The target is a sigma-70 family RNA polymerase sigma factor from Clostridium, possibly just one domain of it. Proteins of this family direct bacterial RNA polymerase to promoters.

Target sequence: MNNIKLKILNFKCNDEDYLINKAIYGDKQSFSELIKKHKGYLYRTAYSYVKNEDYALEILQECTYRALLNIGKLKNSNYFKTWITRIIINCSIDFINKDSKVVQFNDEVVTNYEEAYLEEKLDLYNAMIC

The starting binder is a 92-residue miniprotein with two long helices: SKKKEKKKKIIKKQLEALRELAAQLVKNFREDMRDVREDFREDLKILRAEGDFDDIKVLRKEYKNDKKDVRKDFKKDIKKLQKLINALKAKL

Backbone model:
Amino acid sequence: MNNIKLKILNFKCNDEDYLINKAIYGDKQSFSELIKKHKGYLYRTAYSYVKNEDYALEILQECTYRALLNIGKLKNSNYFKTWITRIIINCSIDFINKDSKVVQFNDEVVTNYEEAYLEEKLDLYNAMIC
Amino acid sequence: SKKKEKKKKIIKKQLEALRELAAQLVKNFREDMRDVREDFREDLKILRAEGDFDDIKVLRKEYKNDKKDVRKDFKKDIKKLQKLINALKAKL
């Protein structure tokens, strides 16, 4: 972080920006609060594409996981909405891609990998958001 | 067969969802570019009030890089989406 960003930040203050900035610097409680504030939006967005409650929840969980891993790379709190929206869109695309391949051979290998990943993701979501 | 028609119905629903996701990806890209531009304009106004020419030069470079990153991400996303759309169309 250089001096120019420090000068600019002194002029910008709002409550959501504070929460986002704390999450960017690794505060997991702030990240949880931020996701809780936006989970309705994220869920409705995923639901509009897959039109299924269980699928939308799965996409929301994946989005939460990816957001946790990557929020430290967010350059500016002002970009949070477009940033998280891009993640939920990509999670929805990836879900549809995975669903289109469900009947392929090699299901045993893919299924075992996906099960371990899904358990880790569900555990994280439950610990952080529920 | 009924099995083949059921599979095609599923693929058509998936294609409809992907087309909606494409529209949202474009909308989100436009909003992201607008946010980057507005952030630059606001920051520039602040730095001009302070008269710091060297910081303005750094800000312009960051603005160019931010636009480049947004475009790169959009290109990556749209390529992935188009590839999936094409793959599903081939199954019809």
């Amino acid at each position: 972080m250089n001096n120019i960003k420090l000068k600019i930040l002194n002029f910008k203050c709002n409550d959501e920006d504070y929460l986002i900035n704390k999450a960017i610097y690794g505060d997991k409680q702030s990240f949880s609060e931020l996701i809780k504030k936006h989970k309705g939006y994220l869920y409705r967005t995923a639901y509009s594409y897959v039109k299924n409650e269980d699928y939308a929840l799965e996409i929301l969980q994946e989005c939460t996981y990816r957001a946790l891993l990557n929020i430290g790379k967010l350059k500016n709190s002002n970009y949070f909405k477009t940033w998280i929206t891009r993640i939920i869109i990509n999670c929805s695309i990836d879900f549809i891609n995975k669903d289109s391949k469900v009947v392929q051979f090699n299901d045993e290998v893919v299924t075992n990998y996906e099960e371990a990943y899904l358990e880790e993701k569900l555990d994280l979501y439950n610990a952080m958001i529920c | 067969s009924k099995k083949k028609e059921k599979k095609k119905k599923i693929i058509k629903k998936q294609l409809e969802a992907l087309r909606e996701l494409a529209a949202q990806l474009v909308k989100n890209f436009r909003e992201d570019m607008r946010d980057v531009r507005e952030d630059f304009r606001e920051d520039l106004k602040i730095l001009r009030a302070e008269g710091d020419f060297d910081d303005i030069k750094v800000l312009r470079k960051e603005y160019k890089n931010d636009k480049k990153d947004v475009r790169k991400d959009f290109k990556k996303d749209i390529k992935k989406l188009q590839k999936l759309i094409n793959a599903l169309k081939a199954k019809l």

The site on the target is mostly helical. It includes a nonpolar patch around Y49, I89, I93 and I96, a more polar stretch around K75, Y79, T82 and R86, and an N-terminal helix carrying I4, K7, I8, F11 and K12. Every structure and effect on binding below is a computed prediction, not a measurement. Each design makes substitutions in the parent sequence, the best binder so far, and is compared with it.

## Design 1: L18Y+E50P

What verdict describes the predicted effect of L18Y+E50P on binding? Decline, and a steep one. In the first helix, binder L18 rests against target I96, while E50 only grazes target F11. The variant cannot be placed reliably on the target, so its contacts are unknown. Tyrosine may be too bulky, or proline may distort the end of the helix, but the two effects cannot be separated.

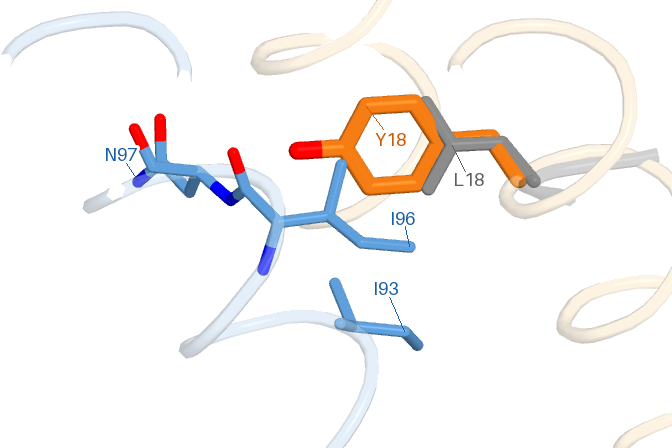
L18Y laid onto the parent's pose near target I93, I96 and N97, with the old side chain gray, the new one orange and target residues blue. Throughout, dashed lines are the polar contacts of just the one model drawn; the description keeps to bonds found in a majority of the models.

## Design 2: D77N

Should D77N go into an affinity-maturation round? No; it is predicted to undermine binding severely. Binder D77, in the second helix, forms a salt bridge with target R86 and a hydrogen bond with N90. Asparagine keeps the hydrogen bond but lacks the charge for the bridge. The binder shifts: its N28 and D32 engage R86, while its Q14 leaves target I96 and D99, and its E20 leaves Y49. The charge at 77 probably helps hold the binder in register.

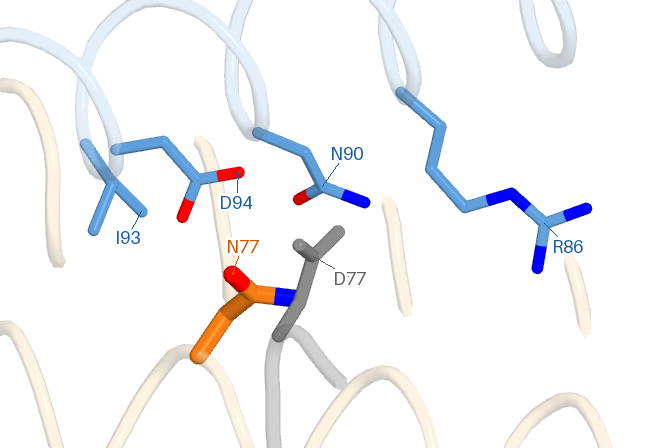
D77N with target R86, N90, I93 and D94.

## Design 3: E62Q

Is E62Q predicted to be deleterious to binding? No, it is neutral. Binder E62, in the second helix, hydrogen-bonds to target N2. Glutamine gives up that bond and merely brushes target K5, while far away binder I10 meets target V103. A bond at the target's very tip may be worth little. The starting design remains the parent sequence.

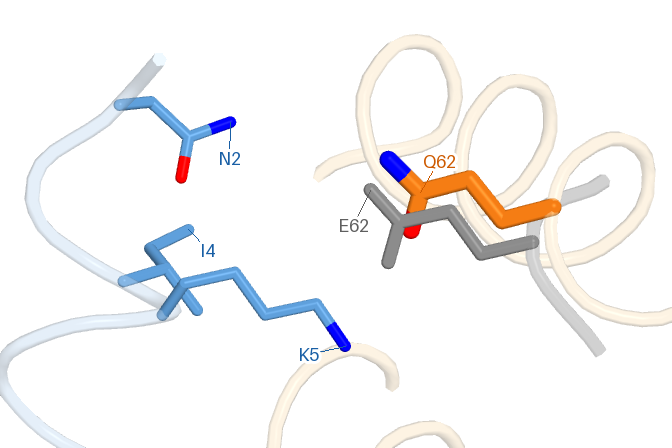
E62Q with target N2, I4 and K5.

## Design 4: E50S+D77S

Is E50S+D77S harmful or helpful to the modelled complex? Very harmful. Serine at 50 loses a faint contact with target F11. Serine at 77 still hydrogen-bonds to target N90, but the salt bridge to R86 is gone. Once again binder N28 and D32 take up R86, and binder Q14 lets go of I96 and D99. E50S may contribute, but the resemblance to D77N points to the missing charge.

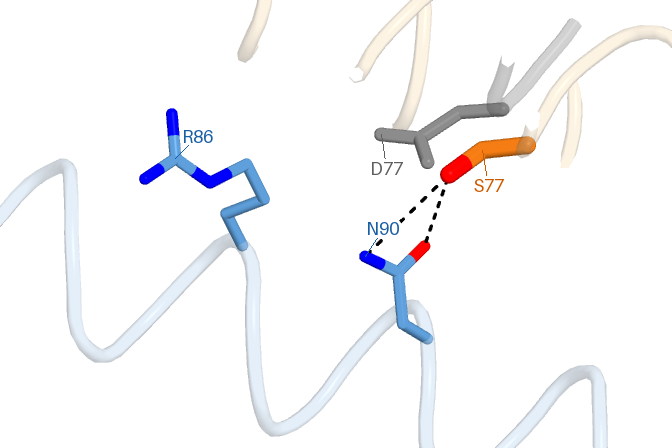
D77S with target R86 and N90.

## Design 5: E31R

Is E31R expected to increase affinity for the target? No; a large decrease is expected. Binder E31, midway along the first helix, makes only glancing contact with target T82. With arginine there, no dependable binding pose emerges. Reversing a charge could upset this acidic part of the binder, but so faint a contact does not explain the result.

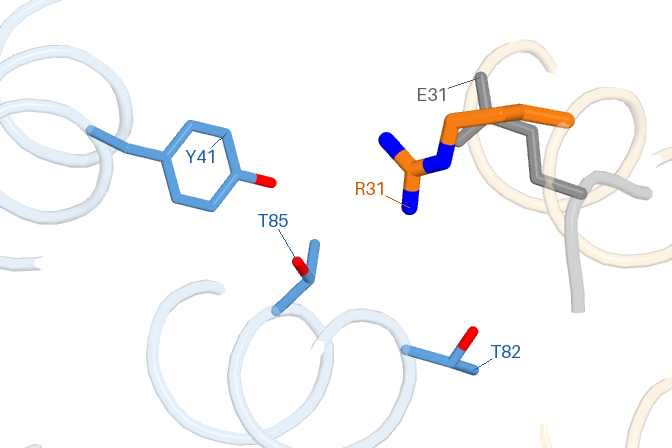
E31R with target Y41, T82 and T85.

## Design 6: L21I

What is the predicted consequence of L21I for binding? Improvement. Binder L21, in the first helix, sits among target Y49, I89, S92 and I93. Isoleucine keeps Y49, S92 and I93 but releases I89, and binder K80 now lies against I93 too. The side chain is equally nonpolar but branches nearer the backbone, which may let both helices settle better on this patch. L21I joins the parent sequence.

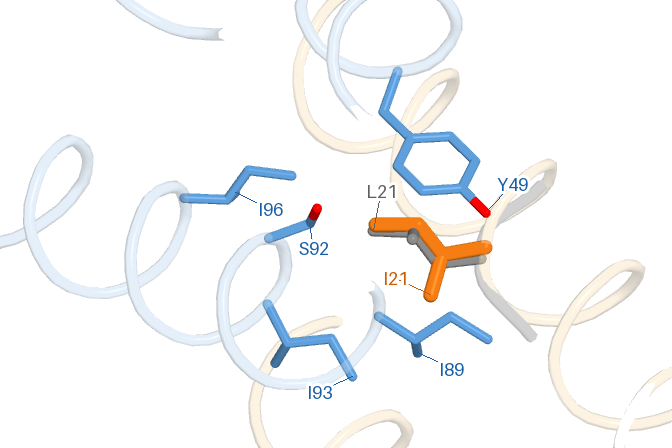
L21I with target Y49, I89, S92, I93 and I96.

## Design 7: V36I

Does V36I belong in an affinity-maturation round? No; it is predicted to weaken binding. Binder V36, in the first helix, leans on the ring of target Y79, and isoleucine does the same. The extra carbon may crowd a spot that valine already fills, though the unchanged contacts offer no explanation.

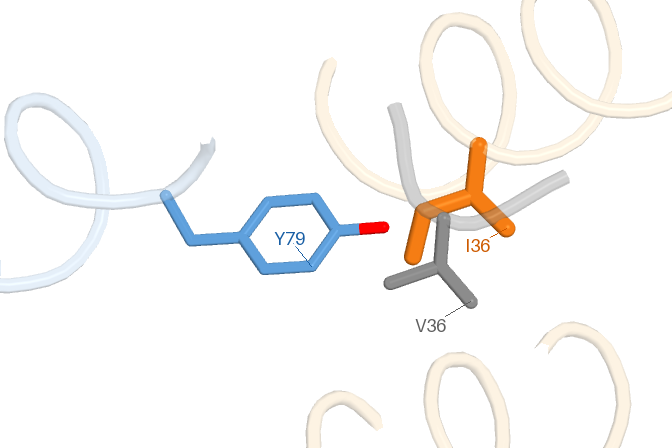
V36I with target Y79.

## Design 8: Q14I+D39E

Is Q14I+D39E expected to be deleterious to binding? Yes, strongly so. Both positions lie in the first helix. Binder Q14 touches target I96 and S100 and hydrogen-bonds to D99; isoleucine cannot make that bond and hardly reaches I96. Binder D39 forms a salt bridge with target K12 and hydrogen bonds with N76, N78 and Y79. Glutamate keeps only the bond to N76, perhaps because its extra length misplaces the carboxylate. Binder N28 also loses target T85. Either substitution, or both, could be responsible.

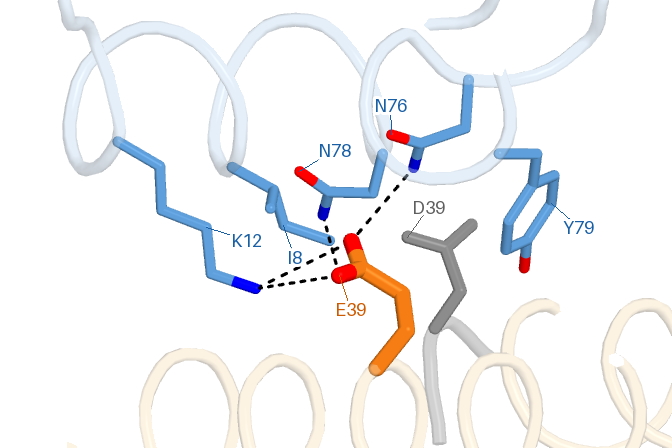
D39E with target I8, K12, N76, N78 and Y79.

## Design 9: D32L+D66V

Does D32L+D66V harm or help the predicted complex? Neither; it is roughly neutral. In the first helix, L32 trades aspartate's hydrogen bond to target T82 for nonpolar contact with T82 and T85. In the second, V66 trades a salt bridge with target K75 for contact with Y79. The binder moves, gaining contacts with target S48, Y49 and I96, while its Q14 loses I96 and D99 and its A17 loses Y49. Gains and losses may cancel, and the pair is not kept.

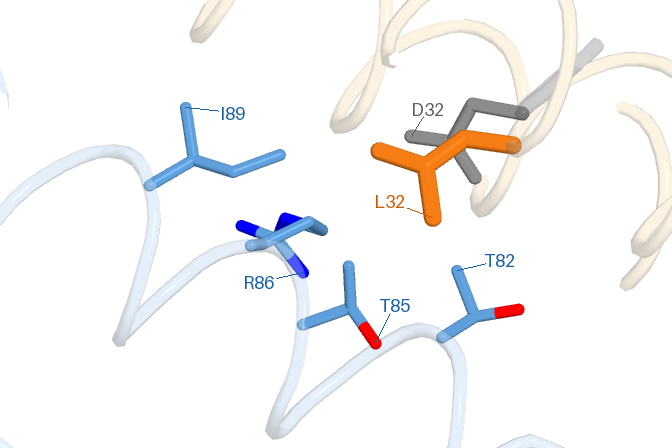
D32L with target T82, T85, R86 and I89, the old binder laid onto the new pose.

## Design 10: Q24H+D32E

Is Q24H+D32E expected to raise affinity? Yes, an increase is expected. In the parent sequence, Q24 of the first helix touches target I89. Histidine keeps that contact and adds both packing and a hydrogen bond with target Y49, as a polar ring is well suited to do. E32 stays against target T82 but loses aspartate's hydrogen bond, and binder D35 now bonds to T82 instead. The histidine contacts are a plausible source of the gain, though neither substitution is tested alone. Both join the parent sequence.

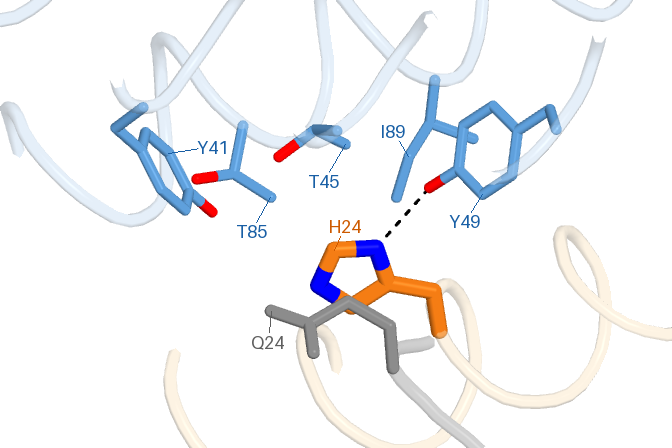
Q24H with target Y41, T45, Y49, T85 and I89.

## Design 11: D69V

Which word sums up the predicted change in binding with D69V? None. Binder D69, in the second helix, forms a salt bridge with target K75, whereas valine finds no lasting partner. Binder D66 also pairs with that lysine, which may make D69 dispensable. The parent sequence is unchanged.

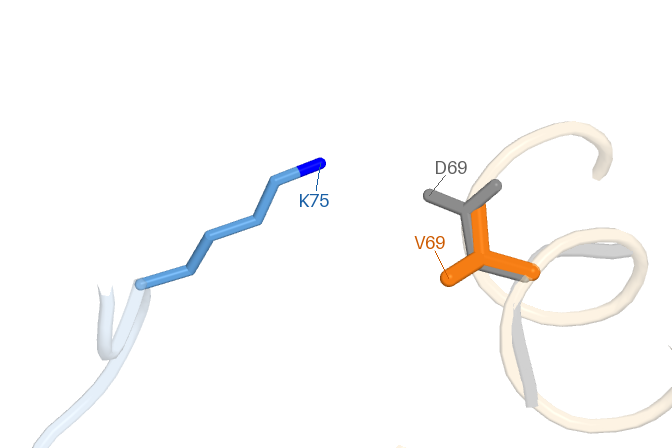
D69V with target K75.

## Design 12: D43Q+D55V

Should D43Q+D55V be taken into affinity maturation? It is optional; predicted binding seems unaffected. In the first helix, Q43 keeps aspartate's contact with target I8 but not its salt bridge to K12, and binder D39 loses its bridge to K12 too. In the second, V55 gives up target I4 and a salt bridge to K7. These charge pairs along the target's N-terminal helix appear to add little, perhaps because water competes for them. The pair is left out.

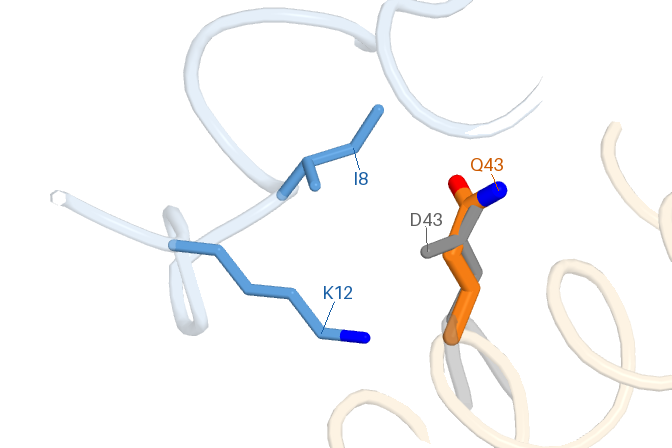
D43Q with target I8 and K12.

## Design 13: A17K+L59F

Is A17K+L59F deleterious to predicted binding? Yes. Binder A17, in the first helix, sits against target Y49, and lysine extends to I96 as well. However, binder Q14 loses I96, I21 loses target S92, and D39 loses its bridge to target K12. Position 59, in the second helix, makes no consistent target contact with either side chain. Lysine may crowd its neighbors, although an indirect effect of phenylalanine remains possible.

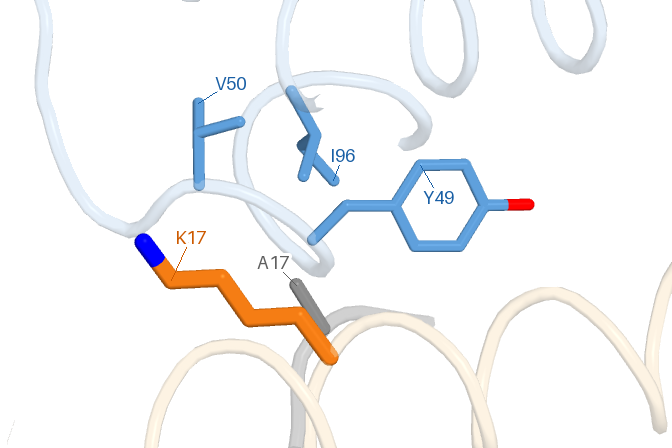
A17K with target Y49, V50 and I96.

## Design 14: S1R+D43W

Would S1R+D43W be harmful or helpful to the modelled complex? Neither, to any clear degree. The binder's first residue stays clear of the target before and after. W43 spreads over target I4 and I8, but the salt bridges from binder positions 39 and 43 to K12 disappear. Elsewhere, binder K91 gains a hydrogen bond to target Q104. There seems to be room for a large ring at 43, with no net reward, and neither substitution is kept.

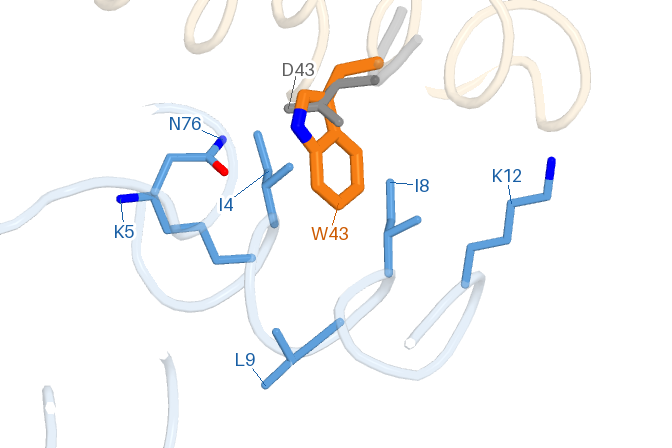
D43W with target I4, K5, I8, L9, K12 and N76.

## Design 15: K91Q

Is K91Q expected to strengthen binding? No; no change is expected. Binder K91, at the end of the second helix, skims target S100, and glutamine skims Q104 instead. Binder I10 also picks up target V103. Position 91 is probably too peripheral for its charge to matter, and the lysine stays.

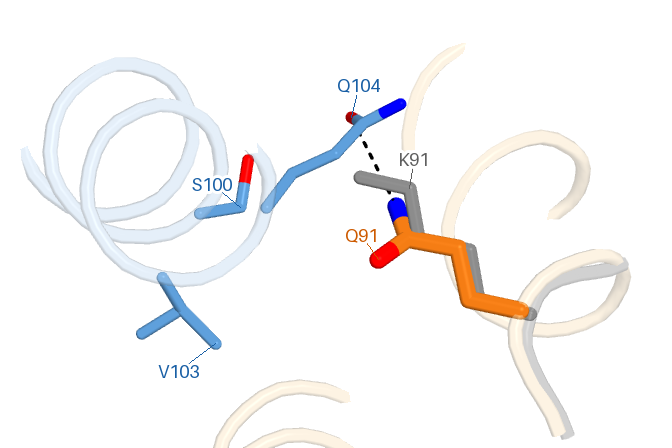
K91Q with target S100, V103 and Q104.

## Design 16: D39T+L84V

What change in binding is predicted for D39T+L84V? None. T39 keeps a hydrogen bond to target N78 and rests on Y79, but drops aspartate's bonds to N76 and Y79 and its bridge to K12. Binder D43 loses K12 too, while binder D66 gains a hydrogen bond to Y79, perhaps compensating. In the second helix, the shorter V84 keeps target N97 but loses I96. Unlike glutamate, threonine at 39 retains N78 and Y79, which may matter more than charge. The pair is not adopted.

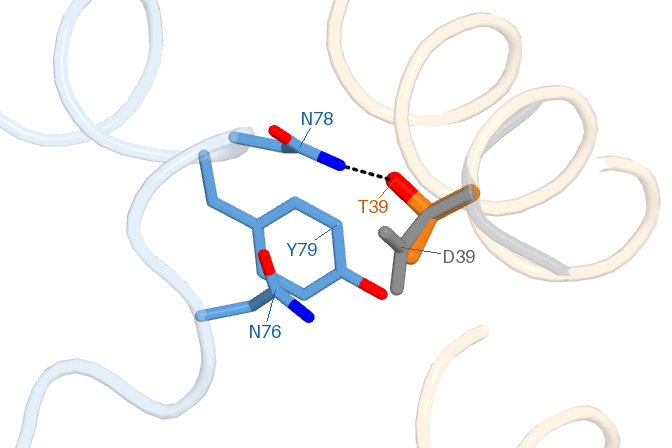
D39T with target N76, N78 and Y79, the old binder laid onto the new pose.

## Design 17: K3V+A17L

Is K3V+A17L worth including in affinity maturation? No; it is predicted to undermine binding. Binder position 3 has no regular target contact as lysine or valine. L17 lies against target Y49 as alanine does, but binder I21 loses target S92 and binder L84 loses I96. The loss of S92 also accompanies A17K, suggesting that a larger side chain here pries its neighbors from the target. Neither substitution at 17 is tested alone, so this remains an inference.

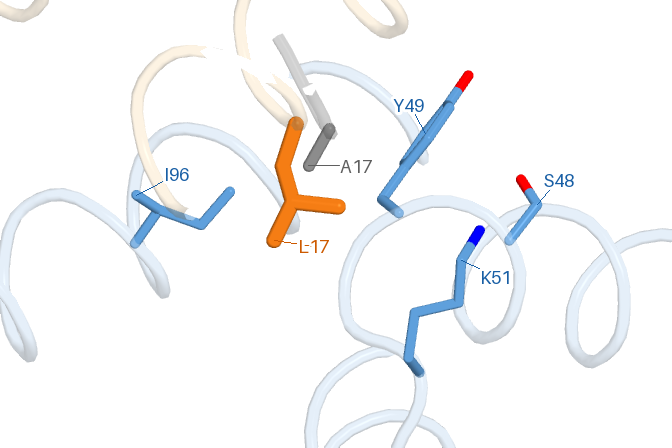
A17L with target S48, Y49, K51 and I96.

## Design 18: E31R

Is E31R predicted to be deleterious in the current parent sequence? No, it is neutral. Glutamate and arginine at binder position 31 both just graze target T82. The same substitution is very damaging in the starting design, so the three substitutions adopted since may steady the complex enough to tolerate it. With no gain, it is not kept.

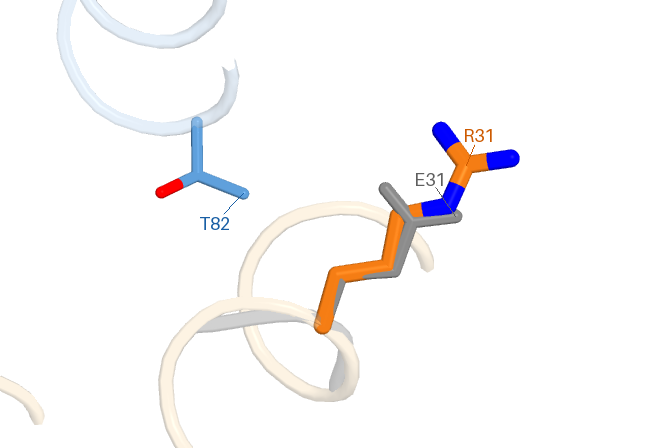
E31R with target T82.

## What this target wants

The best design carries L21I+Q24H+D32E. It is predicted to bind far better than the start, with a confidently modelled interface.

Final sequence: SKKKEKKKKIIKKQLEALREIAAHLVKNFREEMRDVREDFREDLKILRAEGDFDDIKVLRKEYKNDKKDVRKDFKKDIKKLQKLINALKAKL

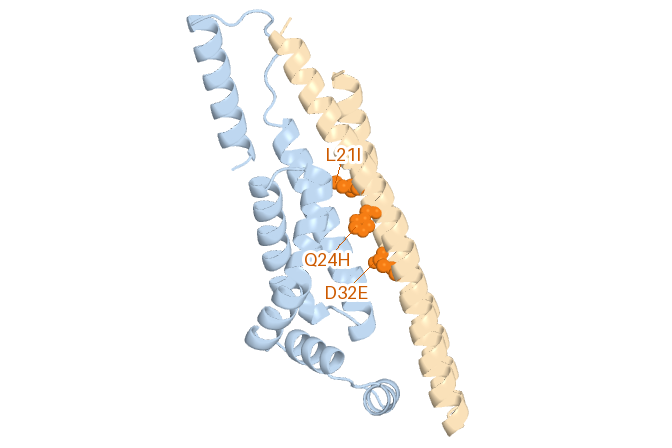
The whole final complex, with the target pale blue, the binder pale orange and the side chains that differ from the start as orange spheres.

The predictions favor a close fit over the target's Y49, I89, S92, I93 and I96. On the binder, that means isoleucine at 21, probably a small residue at 17, and histidine at 24, whose benefit is seen only together with E32. Binder L18, L25, L81 and L84 complete this nonpolar surface. Farther along, valine is preferred to isoleucine at 36, against target Y79.

Among the charged contacts, the predictions most clearly favor binder D77 facing target R86, since a hydrogen bond to N90 does not replace the salt bridge. Binder position 39 seems to suit a short polar side chain that reaches target N78 and Y79. Positions 43, 55, 62, 66, 69 and 91 accept the changes tried, without predicted gain.

The predictions argue against neutralizing D77, enlarging A17 or V36, and using the pairs L18Y+E50P and Q14I+D39E. They also favor keeping E31, because arginine there brings no gain and its cost depends on the rest of the sequence.